# Fitting an antibody to a bacterial monooxygenase

The binder covers a patch where helices lie side by side, bordered by loops, offering a mix of aromatic rings, small nonpolar side chains and charges. This surface belongs to an antibiotic biosynthesis monooxygenase from Pseudomonadota.

Target sequence: MIFAEMDYPESYSDFHNELKMHLSGYFQRLESGLQGDSWFWIHEQEGKVAIDTFTSMKHQVKAPSSGPHVQKVIQVLQARYKVKVYAEPLPEGHEAHQA

The binder is an antibody Fv, with its heavy and light chains each numbered sequentially.

Starting design: VH: EVQLVESGGGLVQPGGSLRLSCAASGFTLSDYEMNWVRQAPGKGLEWVGEIRVIVGIVTTHYAESVKGRFTISRDDSKNSLYLQMNSLKTEDTAVYYCARGPVGVVLPYGDYDYMAPWGQGTTVTVSS VL: DIVMTQTPLSLSVTPGQPASISCKSSQSLPDYYVGGGLNWVLQKPGQSPQRLIYEVSKRDSGVPDRFSGSGSGTDFTLKISRVEAEDVGVYYCMQDDKYKTFGQGTKLEIK

Here is the predicted structure of the unmutated complex.
């Protein structure tokens, strides 16, 4: 499910390191990569939250379900960046087929 | 009405310490990034530092000219912001303003508009 | 460390005429930061500073529409379409990231 999308004018490859530095200040279990797309995996007690560009030219916040860990990630992003938060989460393509 | 009132300025010798206060009213201080900005006599504005709290994590940033000597803190029970100034130098002589920055909490609809009031300032003079 | 350079440093304008103040940054200013990018602040004589423009072109509440901000990258402009006597003071541009930097200021006077 897609919960939010970031709004920045730069390309995601140019934005990647800025985002990495910011997230590193708030999340201790963070994995990331930049290989064609930019991706971040945040491991919280409630589950994994992904922030990636696999389905958009801008980073989107993704998880299997909503919860406090997703809200925490969105709060951390909104503290510094412009973020569009969806009133209702959007299905990711693979998630829609799994239902 | 949103107001910011600075206090605690005065005359202090080089190497001394001083603590400035900024009392906020009309809003909850912890919901916002808060800044200290100073203005030396006859000079322009210079940012001193910021404080904010996101998801229970307090973050601060300082200008290089004050880093290691100045500390920003707040007391939510008094809705007040503080600037602890140590190892003061003559070049720290200025009027010190507190200023409210952007909202530091989640906005469910993505509207980041905010008011940016400045206080009236408090004067710090560092002179022997 | 981003340096903000304003031109002119002093401006004398006949009432009713336009004014334009330039602000140039030493690095491109990204537009991804909330409340960030380029801001304009006015300090009227004997008063505390007040914000006029945030996020390059957004006017603060109560700021007359004769004030407009524009620009991107390294080059930004504040325009006053018709200067009034109440517009006198010192105008500062400010870049707003986790570190903030002001320009030197532009003094606007009425002649």
């Amino acid at each position: 499910m897609i919960f939010a999308e970031m709004d920045y004018p730069e390309s995601y490859s140019d934005f990647h390191n800025e985002l990495k530095m910011h997230l590193s200040g708030y999340f201790q279990r963070l994995e990331s990569g930049l290989q064609g797309d930019s991706w971040f995996w945040i491991h919280e007690q409630e589950g994994k939250v992904a922030i990636d560009t696999f389905t958009s030219m801008k980073h989107q916040v993704k998880a299997p379900s909503s919860g406090p860990h997703v809200q925490k990630v969105i709060q951390v992003l909104q503290a510094r960046y412009k973020v569009k938060v969806y009133a209702e989460p959007l299905p990711e393509g693979h998630e829609a087929h799994q239902a | 009405e949103v107001q910011l009132v600075e206090s605690g300025g005065g005359l202090v010798q080089p190497g001394g310490s001083l603590r400035l206060s900024c009392a906020a009213s009309g809003f909850t201080l912890s919901d916002y990034e808060m800044n200290w900005v100073r203005q030396a006599p006859g000079k322009g504005l210079e940012w001193v530092g910021e404080i904010r709290v996101i998801v229970g994590i307090v973050t601060t940033h300082y200008a290089e000219s004050v880093k290691g000597r100045f500390t920003i803190s707040r007391d939510d029970s008094k809705n007040s912001l503080y600037l602890q100034m140590n190892s003061l130098k003559t070049e720290d002589t200025a009027v010190y303003y507190c200023a409210r920055g952007p909202v530091g909490v989640v906005l469910p609809y993505g509207d980041y508009d905010y008011m940016a009031p400045w206080g009236q300032g408090t004067t710090v003079t560092v002179s022997s | 460390d981003i340096v903000m350079t304003q031109t002119p440093l002093s401006l004398s304008v006949t009432p009713g005429q336009p004014a334009s103040i330039s602000c140039k940054s030493s690095q491109s200013l990204p537009d991804y930061y909330v409340g960030g990018g380029l801001n304009w602040v006015l300090q009227k004589p004997g008063q505390s500073p007040q914000r006029l423009i945030y996020e390059v072109s957004k006017r603060d509440s109560g700021v007359p529409d004769r004030f407009s901000g524009s620009g991107s990258g390294t080059d930004f402009t504040l325009k006053i379409s018709r200067v009034e006597a109440e517009d006198v003071g010192v105008y500062y541009c400010m870049q707003d990231d986790k570190y903030k930097t002001f320009g030197q200021g532009t003094k606007l006077e009425i002649k």

Every structure and outcome here is computed, and nothing has been measured.

At the start, heavy I54, V55 and I57 in CDR-H2 cover the helical face around target Y26, K72, Q75, V76 and A79, while CDR-H3 meets target Q78. CDR-L1 places light Y32 among target aromatic rings and pairs the backbone of light V34 with that of target R80. Acidic light residues form salt bridges with target R80 and K82.

Each trial edits the best design so far, called the template, and is compared with it.

## Trial 1: Heavy I54->F

Heavy I54->F, in CDR-H2, ranks lower and is dropped. Isoleucine nestles against target Y26, V76 and A79, whereas the phenylalanine variant cannot be placed reliably on the target. Both side chains are nonpolar, so the likely problem is fitting a broad, rigid ring between the helices.

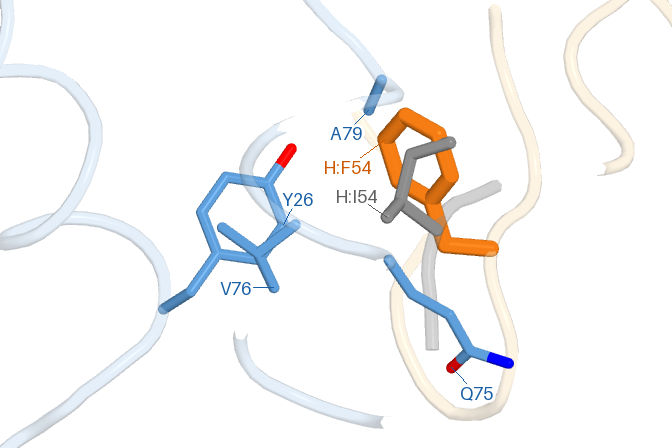
Heavy I54->F, overlaid on the earlier pose, with the old side chain gray, the new one orange, and target Y26, Q75, V76 and A79 blue. These views use one predicted model apiece and draw its polar contacts as dashes; the text goes by what most predictions agree on, which may be fewer bonds.

## Trial 2: Heavy R52->W and light E55->Q

Together, heavy R52->W in CDR-H2 and light E55->Q in CDR-L2 are predicted to be harmful. In the template, the arginine hydrogen bonds to the backbone of target A79 and the glutamate forms a salt bridge with target K82. The variant's binding mode is uncertain. Tryptophan's bulk, the lost negative charge or both could be responsible, and neither edit is kept.

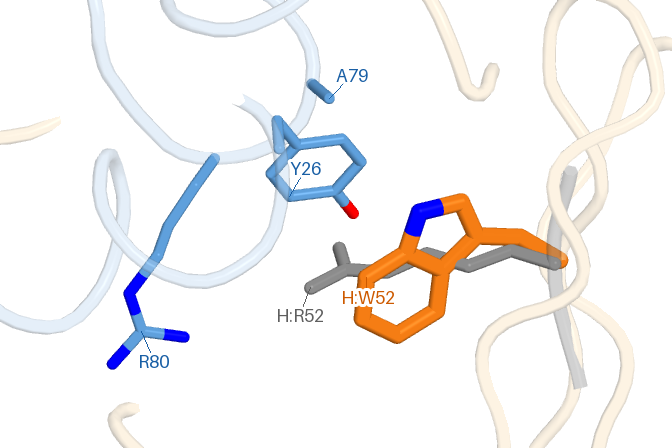
Heavy R52->W, overlaid on the earlier pose, with target Y26, A79 and R80.

## Trial 3: Heavy Y112->R and light D97->Y

Combining heavy Y112->R in CDR-H3 with light D97->Y in CDR-L3 gives a design that ranks lower, so the template stands. The edits remove a ring resting on target K82 and an acid paired with target R80. No dependable arrangement emerges for the variant, and this trial cannot separate the two effects.

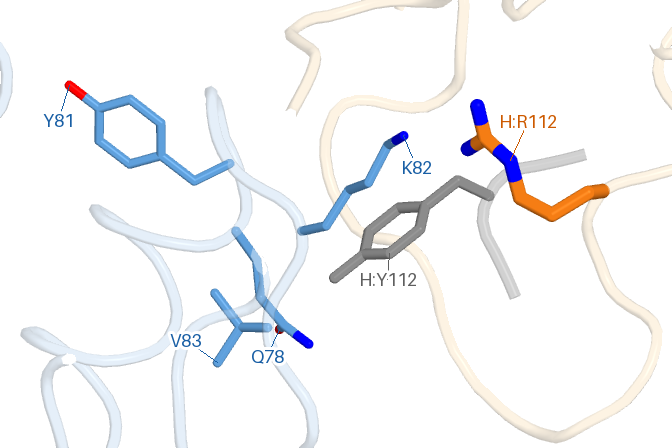
Heavy Y112->R, overlaid on the earlier pose, with target Q78, Y81, K82 and V83.

## Trial 4: Heavy G104->L

Heavy G104->L, in CDR-H3, ranks higher and becomes the template. Glycine has no lasting contact with the target, but leucine leans on target A79 and makes a backbone hydrogen bond to target Q75. It probably helps by covering more of the helix's nonpolar surface, and perhaps by restraining a flexible loop. Elsewhere, light Y33 gains a hydrogen bond to target R80, while light K58 comes close to the similarly charged target K82.

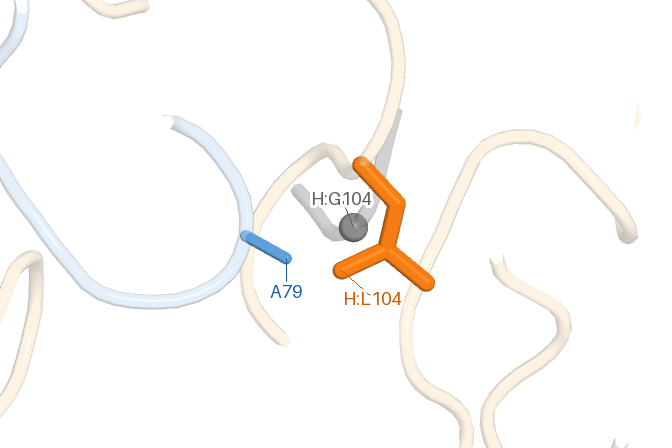
Heavy G104->L beside target A79.

## Trial 5: Heavy I57->Y

In CDR-H2, heavy I57->Y is predicted to be harmful and is set aside. Isoleucine lies against target Y26, and with tyrosine the complex becomes uncertain. Two aromatic rings can stack well, but this position may lack the room or the angle.

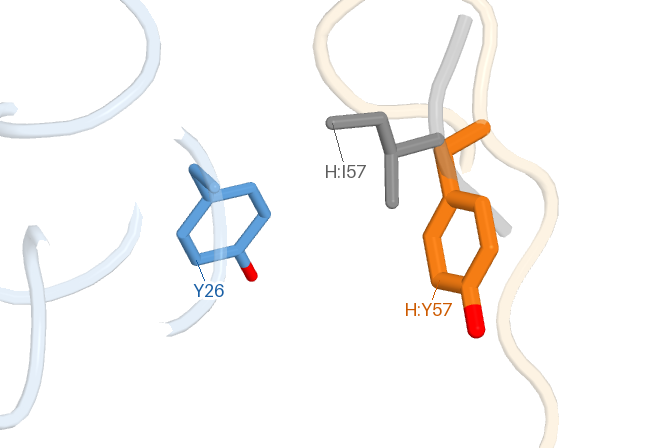
Heavy I57->Y with target Y26.

## Trial 6: Heavy I57->L and light Y32->N

Heavy I57->L with light Y32->N, in CDR-L1, ranks far lower, and both are discarded. In the template, heavy I57 touches target Y26, while light Y32 sits against target E10, F15, E18 and Y81 and hydrogen bonds to that E18. The variant has no trustworthy placement. Losing such a well-connected ring looks more costly than swapping isoleucine for its isomer, although neither edit is isolated.

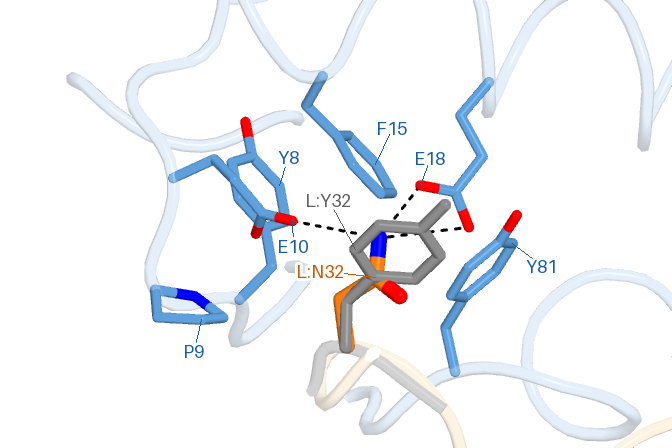
Light Y32->N with target Y8, P9, E10, F15, E18 and Y81.

## Trial 7: Heavy T59->I

With heavy T59->I in CDR-H2, the design ranks lower, so threonine stays. It only grazes target Y26, and the variant's position is too uncertain to reveal new contacts. A small polar side chain may suit this edge of the interface better than a larger greasy one.

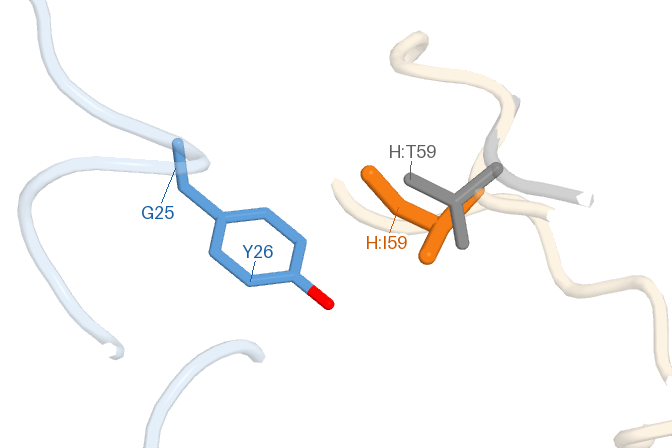
Heavy T59->I with target G25 and Y26.

## Trial 8: Light Y32->H

Light Y32->H is predicted to be harmless, ranking about level with the template, which keeps tyrosine. Histidine retains contact with target F15 and Y81 but gives up target E18. In exchange it reaches target Y8, hydrogen bonds to target E10 and pairs its backbone with that of target K82. Light Y33 also picks up target Y81. A smaller polar ring can apparently do a comparable job through different partners.

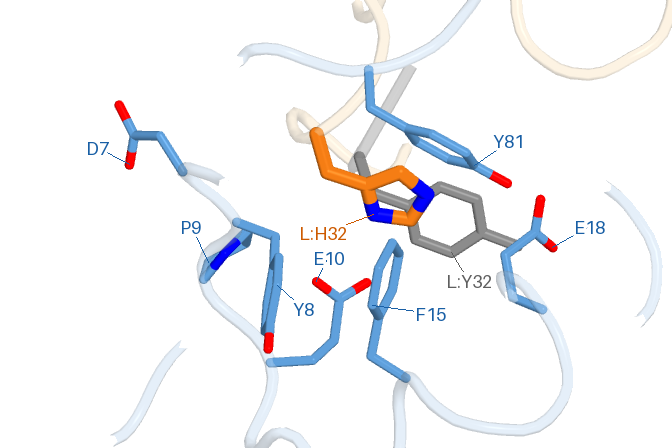
Light Y32->H with target D7, Y8, P9, E10, F15, E18 and Y81.

## Trial 9: Heavy Y112->R

On its own, heavy Y112->R ranks higher and is carried forward. In this template, tyrosine rests on target Q78 and hydrogen bonds to the backbone of target V83. Arginine instead bonds to the backbone of target Q78, near a helix end where exposed carbonyls may welcome a positive charge.

Light D31 gains a backbone hydrogen bond to target E10, while heavy V106 loses target I74 and Q75, and heavy L107 loses its backbone bond to target Q78. The result points to light D97->Y as the liability in trial 3, though the template has since changed.

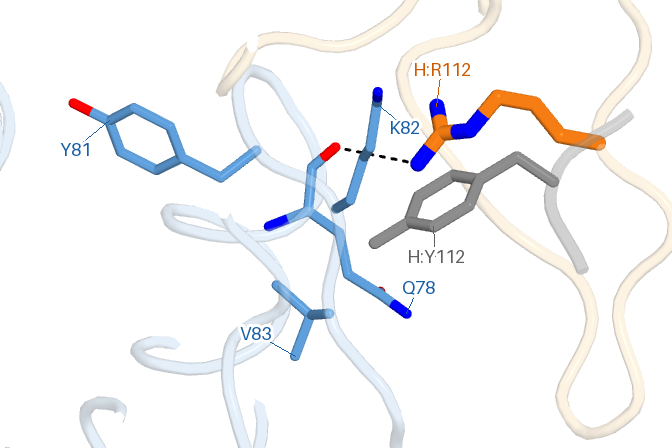
Heavy Y112->R with target Q78, Y81, K82 and V83.

## Trial 10: Heavy I57->Y

On the updated template, heavy I57->Y ranks far lower and is rejected. Isoleucine still meets target Y26, and tyrosine again leaves the binder without a clear position. The change in CDR-H3 seems to have made this CDR-H2 site no more welcoming to a ring.

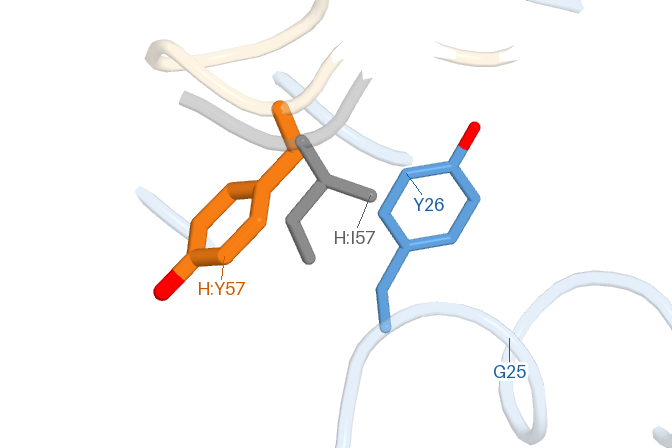
Heavy I57->Y, overlaid on the earlier pose, with target G25 and Y26.

## Trial 11: Heavy M115->R and light D31->S

The pairing of heavy M115->R in CDR-H3 and light D31->S in CDR-L1 is predicted to be helpful, and both join the template. Serine preserves aspartate's contact with target P9 and its backbone hydrogen bond to target E10, and replaces the salt bridge to target K82 with a backbone hydrogen bond. A negative charge thus seems dispensable here.

Heavy position 115 has no consistent target contact before or after, and heavy R112 loses its bond to target Q78. The gain could come from serine's fit, an indirect effect on CDR-H3, or both.

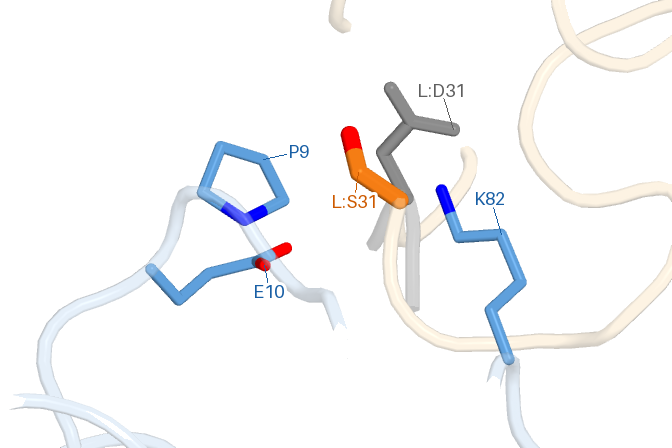
Light D31->S with target P9, E10 and K82.

## Trial 12: Heavy I57->Y

In this background, heavy I57->Y ranks lower, and isoleucine remains. This time neither side chain holds a steady contact with the target, so the contacts do not explain the result. Tyrosine's drawback may involve the loop's own shape as well as its fit against target Y26.

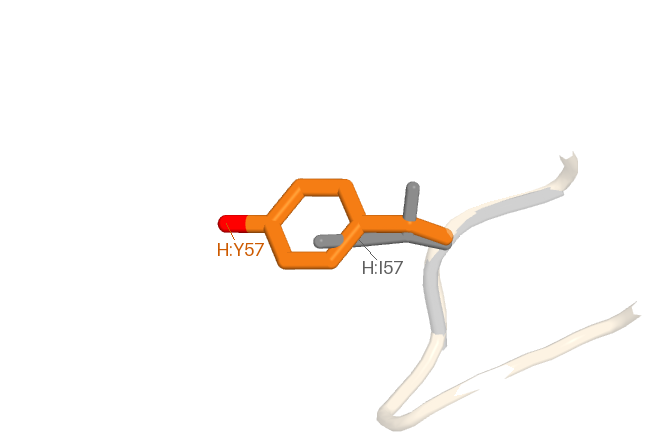
Heavy I57->Y, with no target residue close enough to be drawn.

## Trial 13: Heavy R52->V

Heavy R52->V, in CDR-H2, ranks higher and is kept. Arginine's hydrogen bond to the backbone of target A79 disappears, and valine merely brushes target R80. However, heavy E33 and E50 now both form salt bridges with target R80, while light Y33 stops resting against it. Heavy R112 also regains its bond to target Q78.

A plausible reading is that removing a long, positive side chain lets the target's arginine reach acids the binder already has. An edit can matter most through its neighbors.

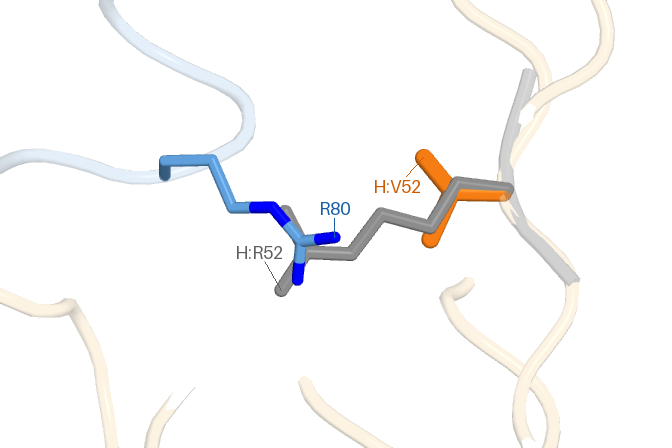
Heavy R52->V with target R80, the old binder overlaid on the new pose.

## Trial 14: Heavy V55->E and heavy L104->I

Heavy V55->E in CDR-H2 plus heavy L104->I in CDR-H3 is predicted to be very harmful, leaving the template unchanged. Valine contacts target K72, Q75 and V76, whereas glutamate keeps only the lysine and forms no salt bridge with it. Isoleucine touches target A79, as leucine does.

Both heavy salt bridges to target R80 vanish, heavy I54 trades target A79 for Q75, and heavy V106 picks up target Q71 and I74. A charge on this nonpolar patch may displace the heavy loops, but isoleucine's different branching could contribute too.

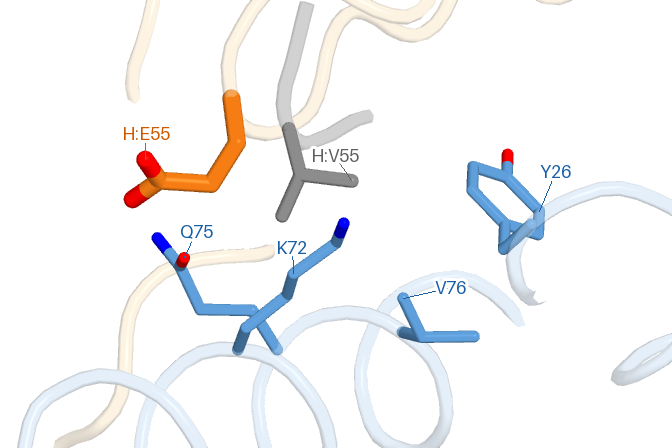
Heavy V55->E with target Y26, K72, Q75 and V76.

## Trial 15: Heavy V105->G

Heavy V105->G, in CDR-H3, leaves the ranking about the same and is not adopted. Valine has no persistent target contact, and glycine only skims target Q78. Unlike neighboring heavy L104, this side chain appears to contribute little.

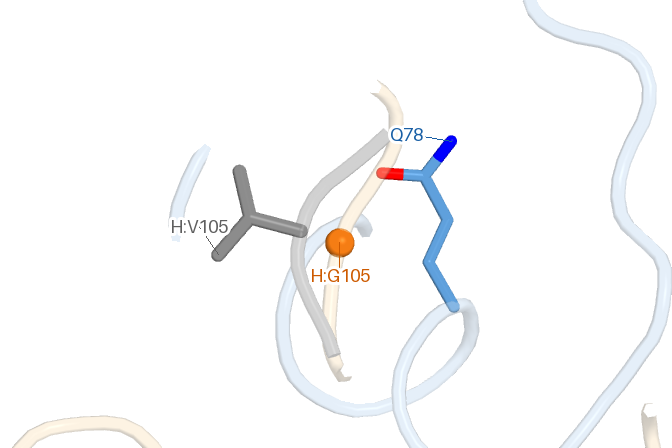
Heavy V105->G with target Q78.

## Trial 16: Heavy V103->S and heavy D111->E

The CDR-H3 edits heavy V103->S and heavy D111->E together rank higher and enter the template. Neither position makes a stable target contact before or after. Farther away, heavy V52 settles against target R80, and light K98 gains a salt bridge with target E18. The benefit is probably indirect, perhaps through loop shape, and cannot be assigned to either edit.

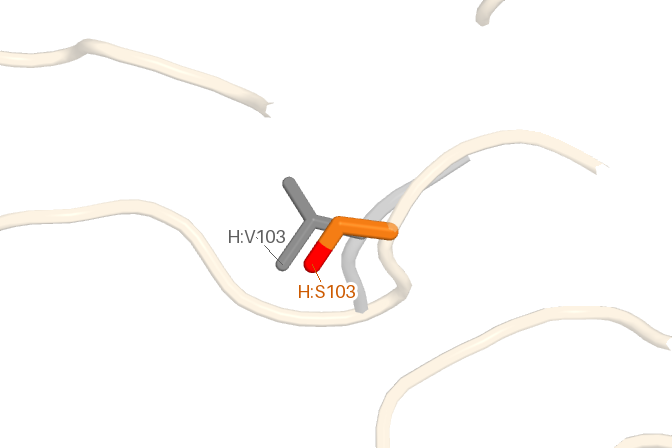
Heavy V103->S, with no target residue near enough to be drawn.

## Trial 17: Light Y32->M and light K58->L

Light Y32->M in CDR-L1, combined with light K58->L in CDR-L2, ranks lower and is not retained. Methionine keeps target E10 and F15 but exchanges target E18 for Y81, and light S31 gains a hydrogen bond to target E10. Leucine removes the positive charge near target K82 without making a lasting contact of its own. That relief might be expected to help, so losing the ring may outweigh it, but the two effects cannot be separated.

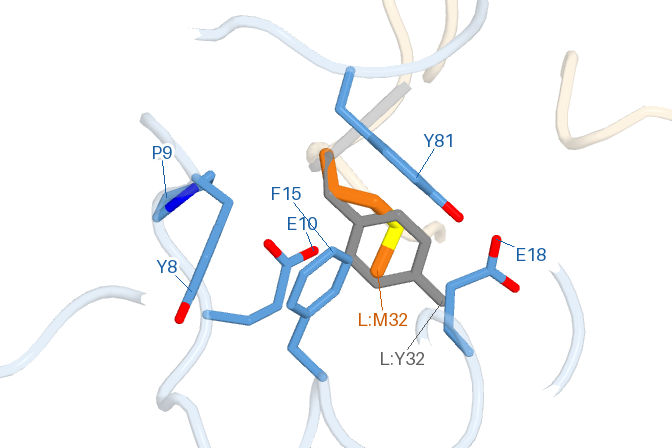
Light Y32->M with target Y8, P9, E10, F15, E18 and Y81.

## The final design

The best design is the template from trial 16. It carries heavy R52->V, V103->S, G104->L, D111->E, Y112->R and M115->R, plus light D31->S. It ranks far higher than the start, and its interface is predicted with confidence.

Final design: VH: EVQLVESGGGLVQPGGSLRLSCAASGFTLSDYEMNWVRQAPGKGLEWVGEIVVIVGIVTTHYAESVKGRFTISRDDSKNSLYLQMNSLKTEDTAVYYCARGPSLVVLPYGERDYRAPWGQGTTVTVSS VL: DIVMTQTPLSLSVTPGQPASISCKSSQSLPSYYVGGGLNWVLQKPGQSPQRLIYEVSKRDSGVPDRFSGSGSGTDFTLKISRVEAEDVGVYYCMQDDKYKTFGQGTKLEIK

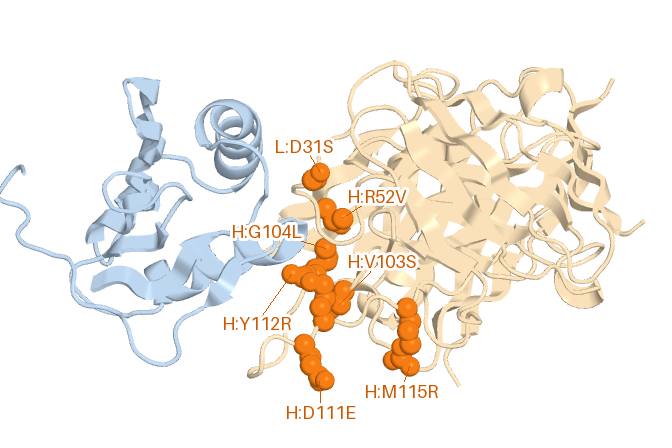
The final complex, with the target pale blue, the binder pale orange, and side chains that differ from the start as orange spheres.

## What this target wants from a binder

On the helical face around target Y26, V76 and A79, the predictions favor aliphatic side chains: heavy I54, V55, I57 and L104. At the edges they favor hydrogen bonding, from heavy T59 to target Y26 and from heavy R112 to the backbone of target Q78.

Around target R80, they favor a small residue at heavy 52, with acidic heavy E33 and E50 supplying salt bridges. Charges are also matched between light E55 and target K82, and between light K98 and target E18. In CDR-L1, light S31 and V34 provide backbone hydrogen bonds, and a polar ring at light 32, tyrosine or histidine, appears to suit the surface around target F15.

The predictions argue against large rings at heavy 54 and 57 and against isoleucine at heavy 59. With less certainty, because the evidence comes from paired edits, they also discourage a negative charge at heavy 55 and losing the ring at light 32.